# Recognition of a DUF222 protein by a nanobody

The surface covered by this nanobody, on a DUF222 domain-containing protein from Micrococcales, was largely helical, with aromatic and aliphatic side chains among arginines and a loop alongside.

Target sequence: MQNEHRTQPAEVLNPEAGMYRITADPDLLAACERAIDATYAEHPYYAARFAERGRSFSTTDSGWLVHTSGQGVEHATEQIAWLSRVLASRGMPTVLLEHHLGLLADEVRAVPGNDDRANVLSQVAQQMTTQRTAVIDARSTARLERDFDEATAAEPDRVARIGLLIVSAVADEVRGLVNVETSLRTWVADPARFSCAWIDAVDTCSKAARAAVRTA

Starting nanobody: AVQLQASGGGFVQPGGSLRLSCAASGFTFGSPLMGWFRQAPGKEREFVSAINLDTGTAYYADSVKGRFTISRDNSKNTVYLQMNSLRAEDTATYYCARTGGYAGGFYYDEVAYDVWGQGTQVTVSS

All structures and verdicts on binding here were computed, and none was measured. Residues are numbered sequentially along each chain, without an antibody scheme.

The binder's third complementarity-determining region (CDR3) made most of the initial contacts, meeting the target's helical Gln79, Trp82, Arg85, Val86, Ser89 and Arg90 and its loop residues Ala17 and Tyr20. Thr57 of CDR2 rested on target Met19. Each mutant was made from, and compared with, the best design so far, called the template.

## 1. G101F

Gly101 of CDR3, which only grazed target Gln79 and Trp82, became phenylalanine. By the model, the mutant was far less likely to bind. No reliable pose emerged; the loop may have needed glycine's small size or backbone freedom.

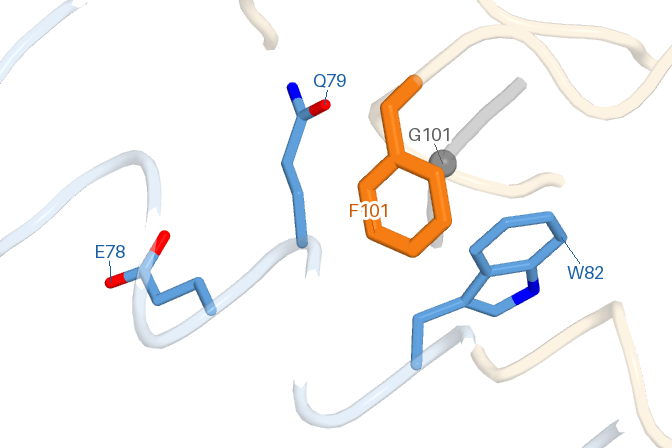
G101F, with the old residue in gray, the new in orange, and target Glu78, Gln79 and Trp82 in blue. Only one of the repeated predictions is pictured each time, with dashes for its possible hydrogen bonds; only those that persist from model to model count as bonds in the text.

## 2. G100A and Y108H

Two CDR3 residues changed together: Gly100, whose backbone hydrogen-bonded to target Gln79, and Tyr108, which hydrogen-bonded to target Arg90. The model rated the pair less likely to bind. It could not place the mutant with confidence, and neither substitution could be blamed individually.

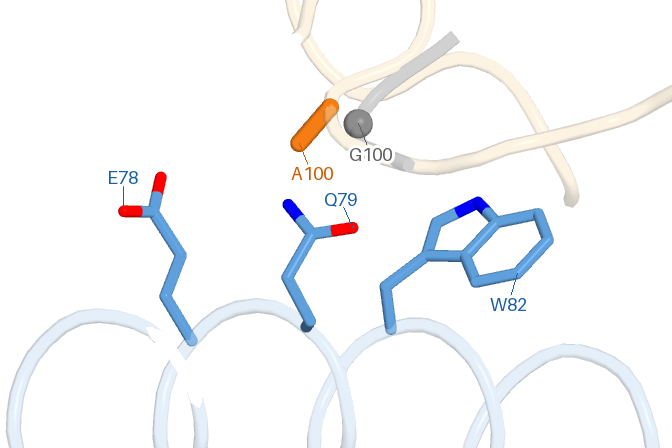
G100A beside target Glu78, Gln79 and Trp82.

## 3. G100L

Leucine alone replaced binder Gly100, the backbone partner of target Gln79. Predicted binding became less likely, and the pose was uncertain. Although any residue has a backbone to offer, a side chain here may have hindered the approach needed for the hydrogen bond.

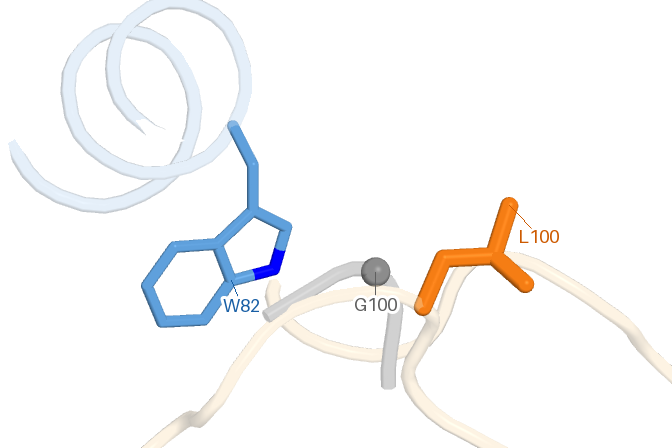
G100L beside target Trp82.

## 4. F106R

Phe106 of CDR3, lying against target Val86 and Arg90, was exchanged for arginine. The mutant was about as likely to bind, by the model, and was not retained. Arg106 kept the Val86 contact and formed a salt bridge with target Asp61, which perhaps compensated for the lost ring.

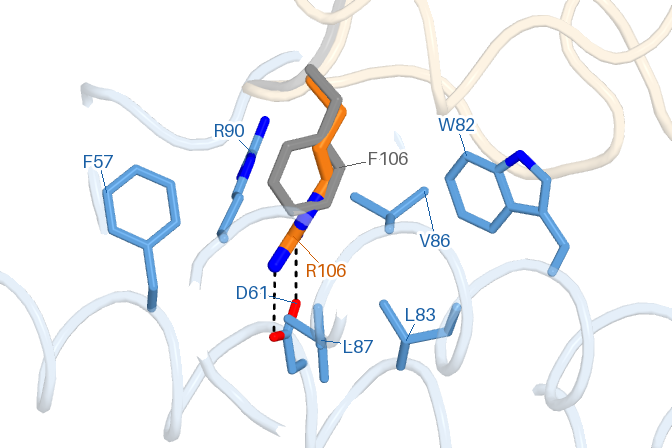
F106R among target Phe57, Asp61, Trp82, Leu83, Val86, Leu87 and Arg90.

## 5. N52D

Asn52 of CDR2, which had no persistent target contact, became aspartate. The model found this mutant more likely to bind, and it became the template. Asp52 also lacked a steady partner, but binder Phe106 gained packing against target Trp82. An indirect effect on the loops was possible, though the contacts did not reveal how.

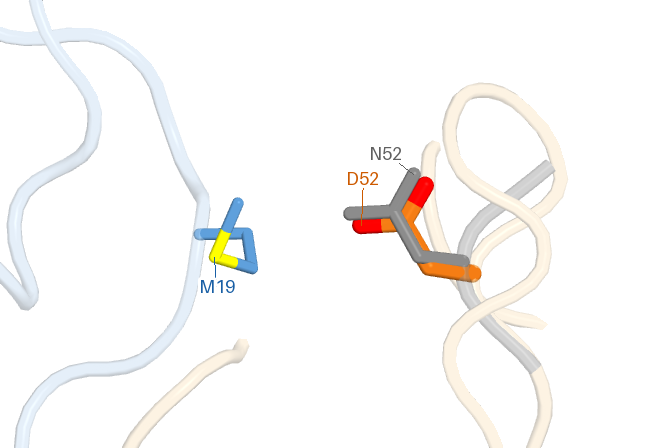
N52D shown with target Met19.

## 6. F29D and F106L

Aspartate replaced Phe29 of CDR1, which brushed target His75, while leucine replaced binder Phe106, which lay on target Trp82, Val86 and Arg90. Binding was less likely in the prediction, which gave no dependable pose. Leucine may have covered the helix less well than a ring, but the new aspartate could also have contributed.

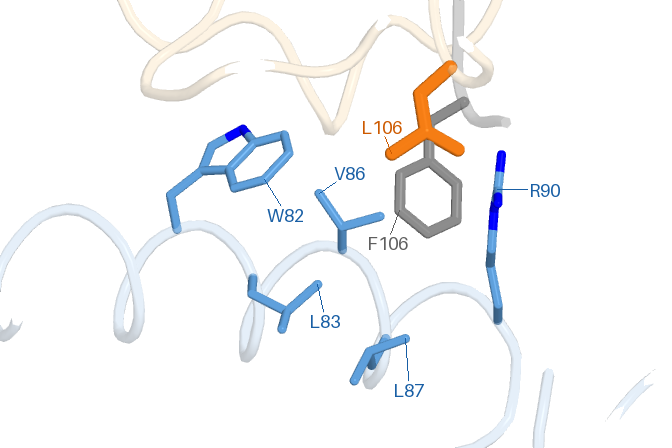
F106L among target Trp82, Leu83, Val86, Leu87 and Arg90.

## 7. G101A

A methyl group was added at binder Gly101, in marginal contact with target Gln79 and Trp82. This left the nanobody far less likely to bind, by the model, with no well-defined placement. That alanine fared like phenylalanine suggested either no room for a side chain or a backbone conformation accessible mainly to glycine.

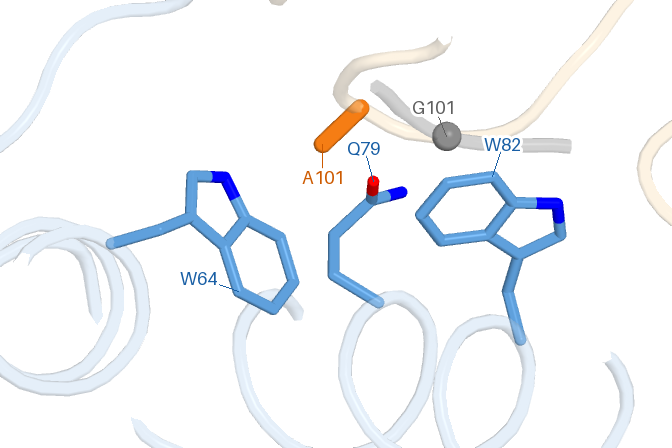
G101A beside target Trp64, Gln79 and Trp82.

## 8. G104E

Gly104 of CDR3, which skimmed target Ala17 and Tyr20, became glutamate. The computed likelihood of binding hardly moved, and the template stood. Glu104 settled against target Gly18 and Met19, so there was apparently room here, though the added loop contact brought no evident benefit.

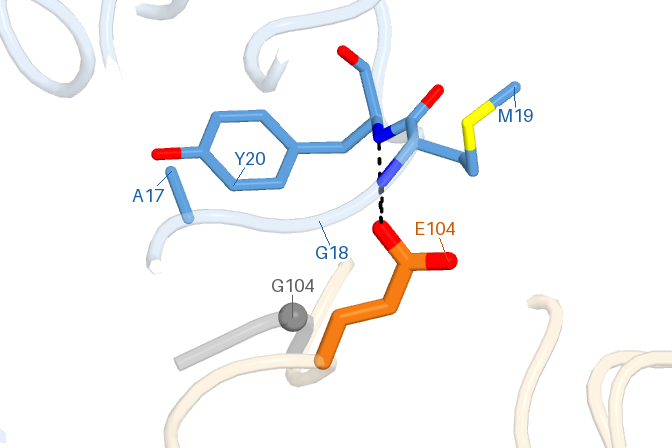
G104E beside target Ala17, Gly18, Met19 and Tyr20.

## 9. F29N and G101S

Polar residues replaced binder Phe29, lightly touching target His75, and binder Gly101, lightly touching target Gln79 and Trp82. The model judged the mutant far less likely to bind and could not position it reliably. Loss of Gly101 was a plausible cause, given the earlier substitutions there, but the two effects were not separated.

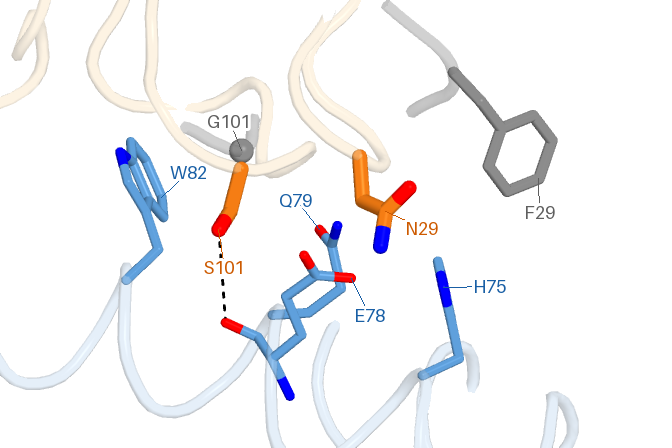
G101S and F29N with target His75, Glu78, Gln79 and Trp82.

## 10. T55L and F106I

Thr55 of CDR2, just reaching target Met19, became leucine, and binder Phe106, against target Trp82, Val86 and Arg90, became isoleucine. Together they made binding far less likely, by the model. No trustworthy pose resulted. Branched isoleucine may have fitted poorly where a flat ring had lain, although Leu55 could have shared responsibility.

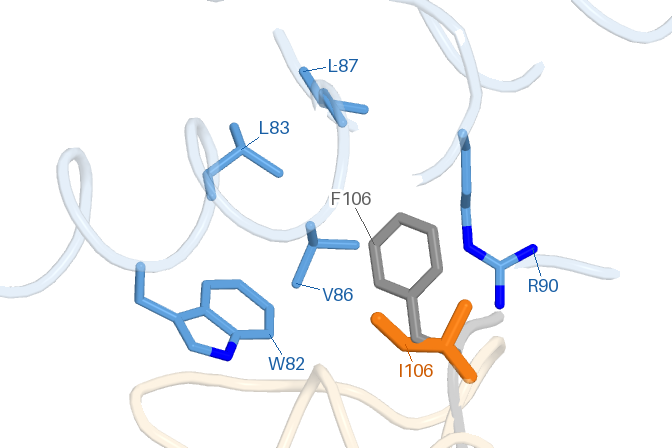
F106I among target Trp82, Leu83, Val86, Leu87 and Arg90.

## 11. Y108E and D114T

Glutamate replaced binder Tyr108, hydrogen-bonded to target Arg90. Threonine replaced binder Asp114, whose initial salt bridge with target Arg85 had faded to a slight contact. By the model, the double mutant was more likely to bind, and both substitutions joined N52D in the template. Glu108 had no lasting target contact, and Thr114 only grazed target Trp82 and Arg85. The contacts did not explain the gain, and neither substitution could be credited alone.

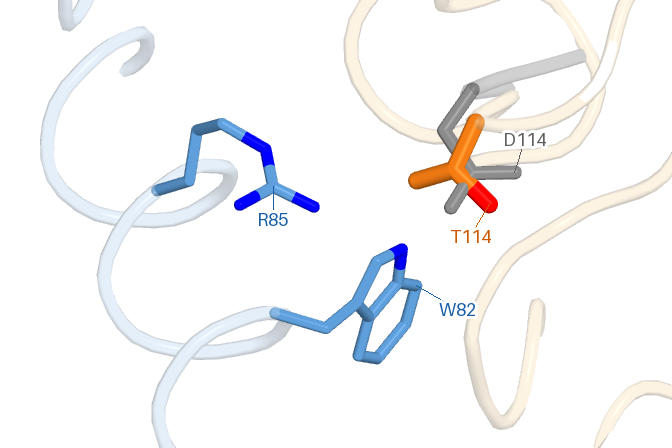
D114T beside target Trp82 and Arg85.

## 12. F29L

Binder Phe29, now in glancing contact with target Glu78, was shortened to leucine. The model saw essentially the same likelihood of binding, so the template was kept. Leu29 made no steady contact, and binder Val111 lost its packing on target Val178, suggesting that neither contact was essential.

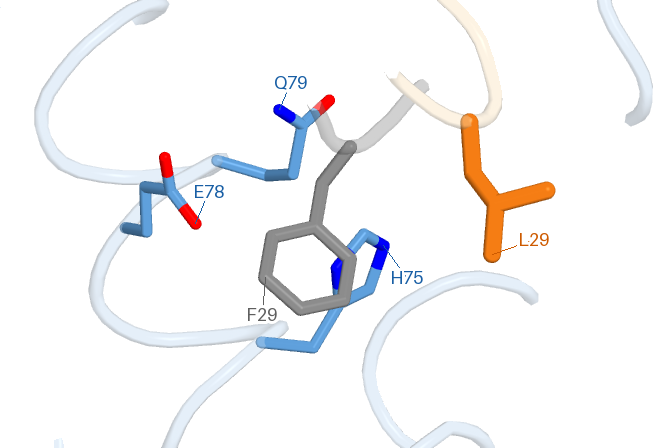
F29L shown with target His75, Glu78 and Gln79.

## 13. G105R

Arginine was introduced at Gly105 of CDR3, which by then scarcely met target Ala17. The mutant was far more likely to bind, by the model, and became the template. Arg105 lay against target Phe57 and formed a salt bridge with target Asp61, the carboxylate reached from position 106 in mutant 4. Here Phe106 was preserved, and the new interactions apparently outweighed the proximity of the target's positively charged Arg90.

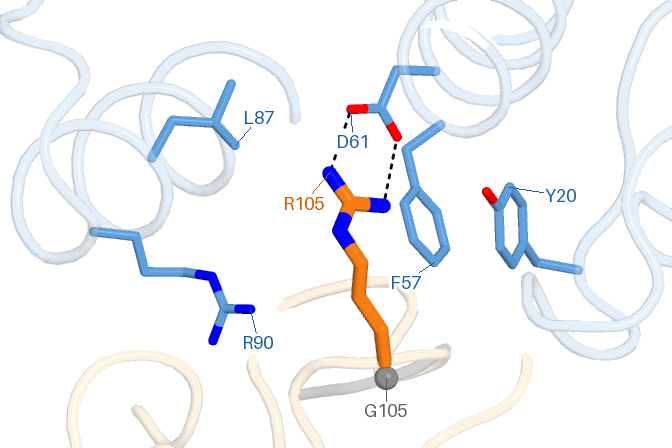
G105R among target Tyr20, Phe57, Asp61, Leu87 and Arg90.

## 14. G101K

Lysine replaced binder Gly101, still only brushing target Gln79 and Trp82. Modelled binding became far less likely. Lys101 made slight contact with Gln79, and binder Ala103 gained packing on Trp82, but binder Gly100 lost its hydrogen bond to Gln79 and Arg105 no longer lay near target Arg90. The side chain had probably forced CDR3 to shift.

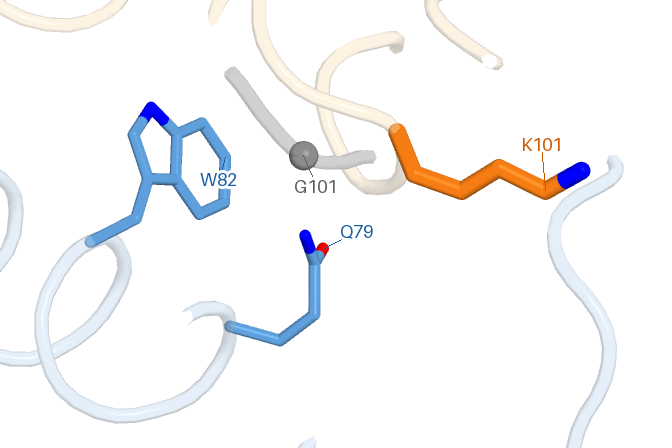
G101K beside target Gln79 and Trp82.

## 15. Y102M

Methionine replaced Tyr102 of CDR3, which nestled among target Tyr20, Trp64, Trp82 and Leu83 and hydrogen-bonded to Asp61. The mutant was predicted to be about as likely to bind and was not carried forward. Met102 contacted all five residues without the hydrogen bond, while binder Arg105 gained packing on target Tyr20, and binder Ala112 on target Val86. Hydrophobic filling seemed to matter more than the hydroxyl.

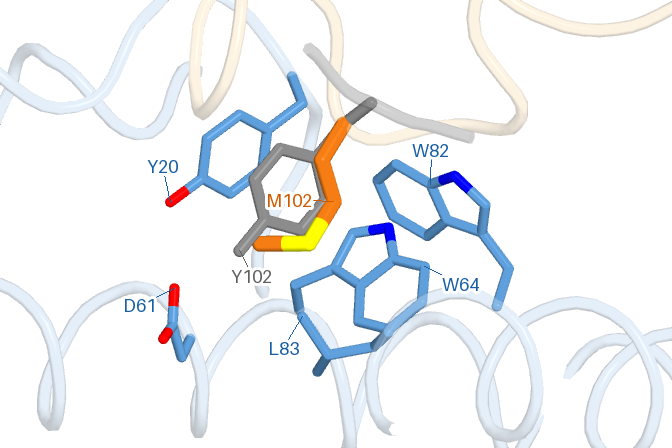
Y102M among target Tyr20, Asp61, Trp64, Trp82 and Leu83.

## 16. F106R

Arginine again replaced binder Phe106, which now covered target Trp82, Leu83, Val86, Leu87 and Arg90. On this template, the model found the mutant far less likely to bind. Arg106 retained packing only on Val86 and sat near the like charge of Arg90, which binder Arg105 no longer approached. Unlike in mutant 4, it made no salt bridge with target Asp61, probably because Arg105 already held that partner, leaving the lost packing uncompensated.

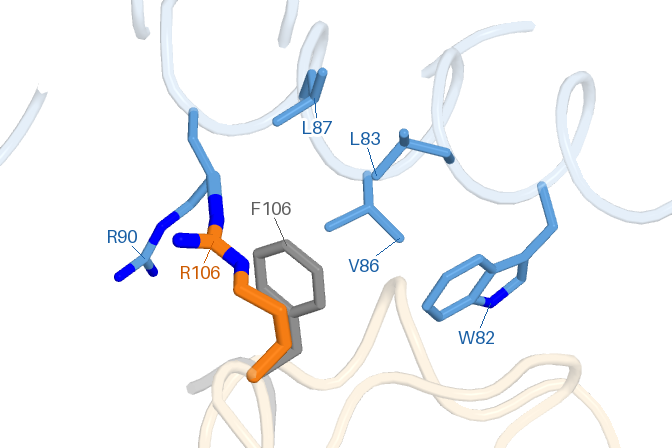
F106R among target Trp82, Leu83, Val86, Leu87 and Arg90.

## 17. R105G and A112G

Glycines replaced binder Arg105, which engaged target Phe57 and Asp61 near Arg90, and binder Ala112, whose backbone hydrogen-bonded to target Trp82. The result was far less likely to bind, by the model, and had no reliable pose. Reversing G105R plausibly accounted for much of this, though added flexibility at position 112 may also have mattered.

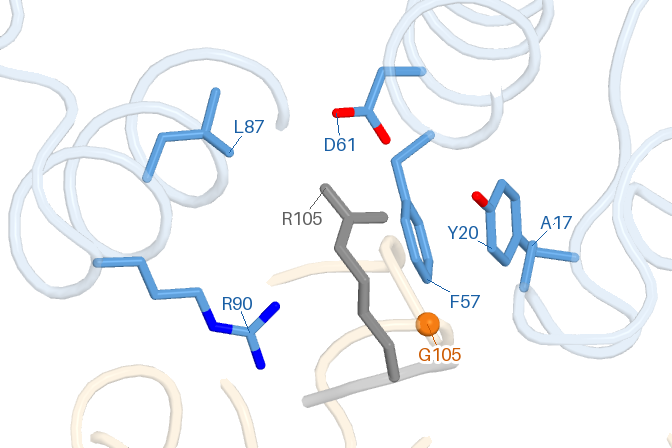
R105G among target Ala17, Tyr20, Phe57, Asp61, Leu87 and Arg90.

## The resulting interface

The best design carried N52D, G105R, Y108E and D114T. By the model, it was far more likely to bind than the starting nanobody, and its interface was predicted with confidence.

Final nanobody: AVQLQASGGGFVQPGGSLRLSCAASGFTFGSPLMGWFRQAPGKEREFVSAIDLDTGTAYYADSVKGRFTISRDNSKNTVYLQMNSLRAEDTATYYCARTGGYAGRFYEDEVAYTVWGQGTQVTVSS

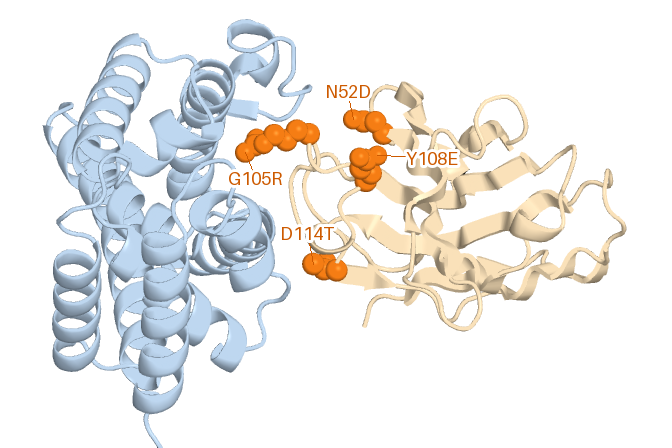
The final complex, with the target in pale blue, the binder in pale orange and side chains differing from the start as orange spheres.

The predictions favored an interface carried by CDR3, with large hydrophobic side chains at its center. Tyrosine or methionine at binder position 102 suited target Tyr20, Trp64, Trp82 and Leu83, while phenylalanine at 106 covered the helical face from Trp82 to Arg90. Arginine at 105 added packing on target Phe57 and a salt bridge with Asp61.

Around this center, binder Asp109 paired with target Arg90, Val111 lay on target Val86, Ser89 and Val178, and Thr55 on target Met19, although none was varied alone. The backbones of binder Gly100 and Ala112 hydrogen-bonded to target Gln79 and Trp82, respectively. The model also preferred binder Asp52 and the Glu108 and Thr114 pair, for unclear reasons, and tolerated Leu29 and Glu104.

The predictions argued against replacing binder Gly100 and, above all, Gly101, where even a methyl group was costly. They also disfavored the double mutants with aliphatic residues at 106, and a second arginine there once Arg105 had engaged the target's Asp61.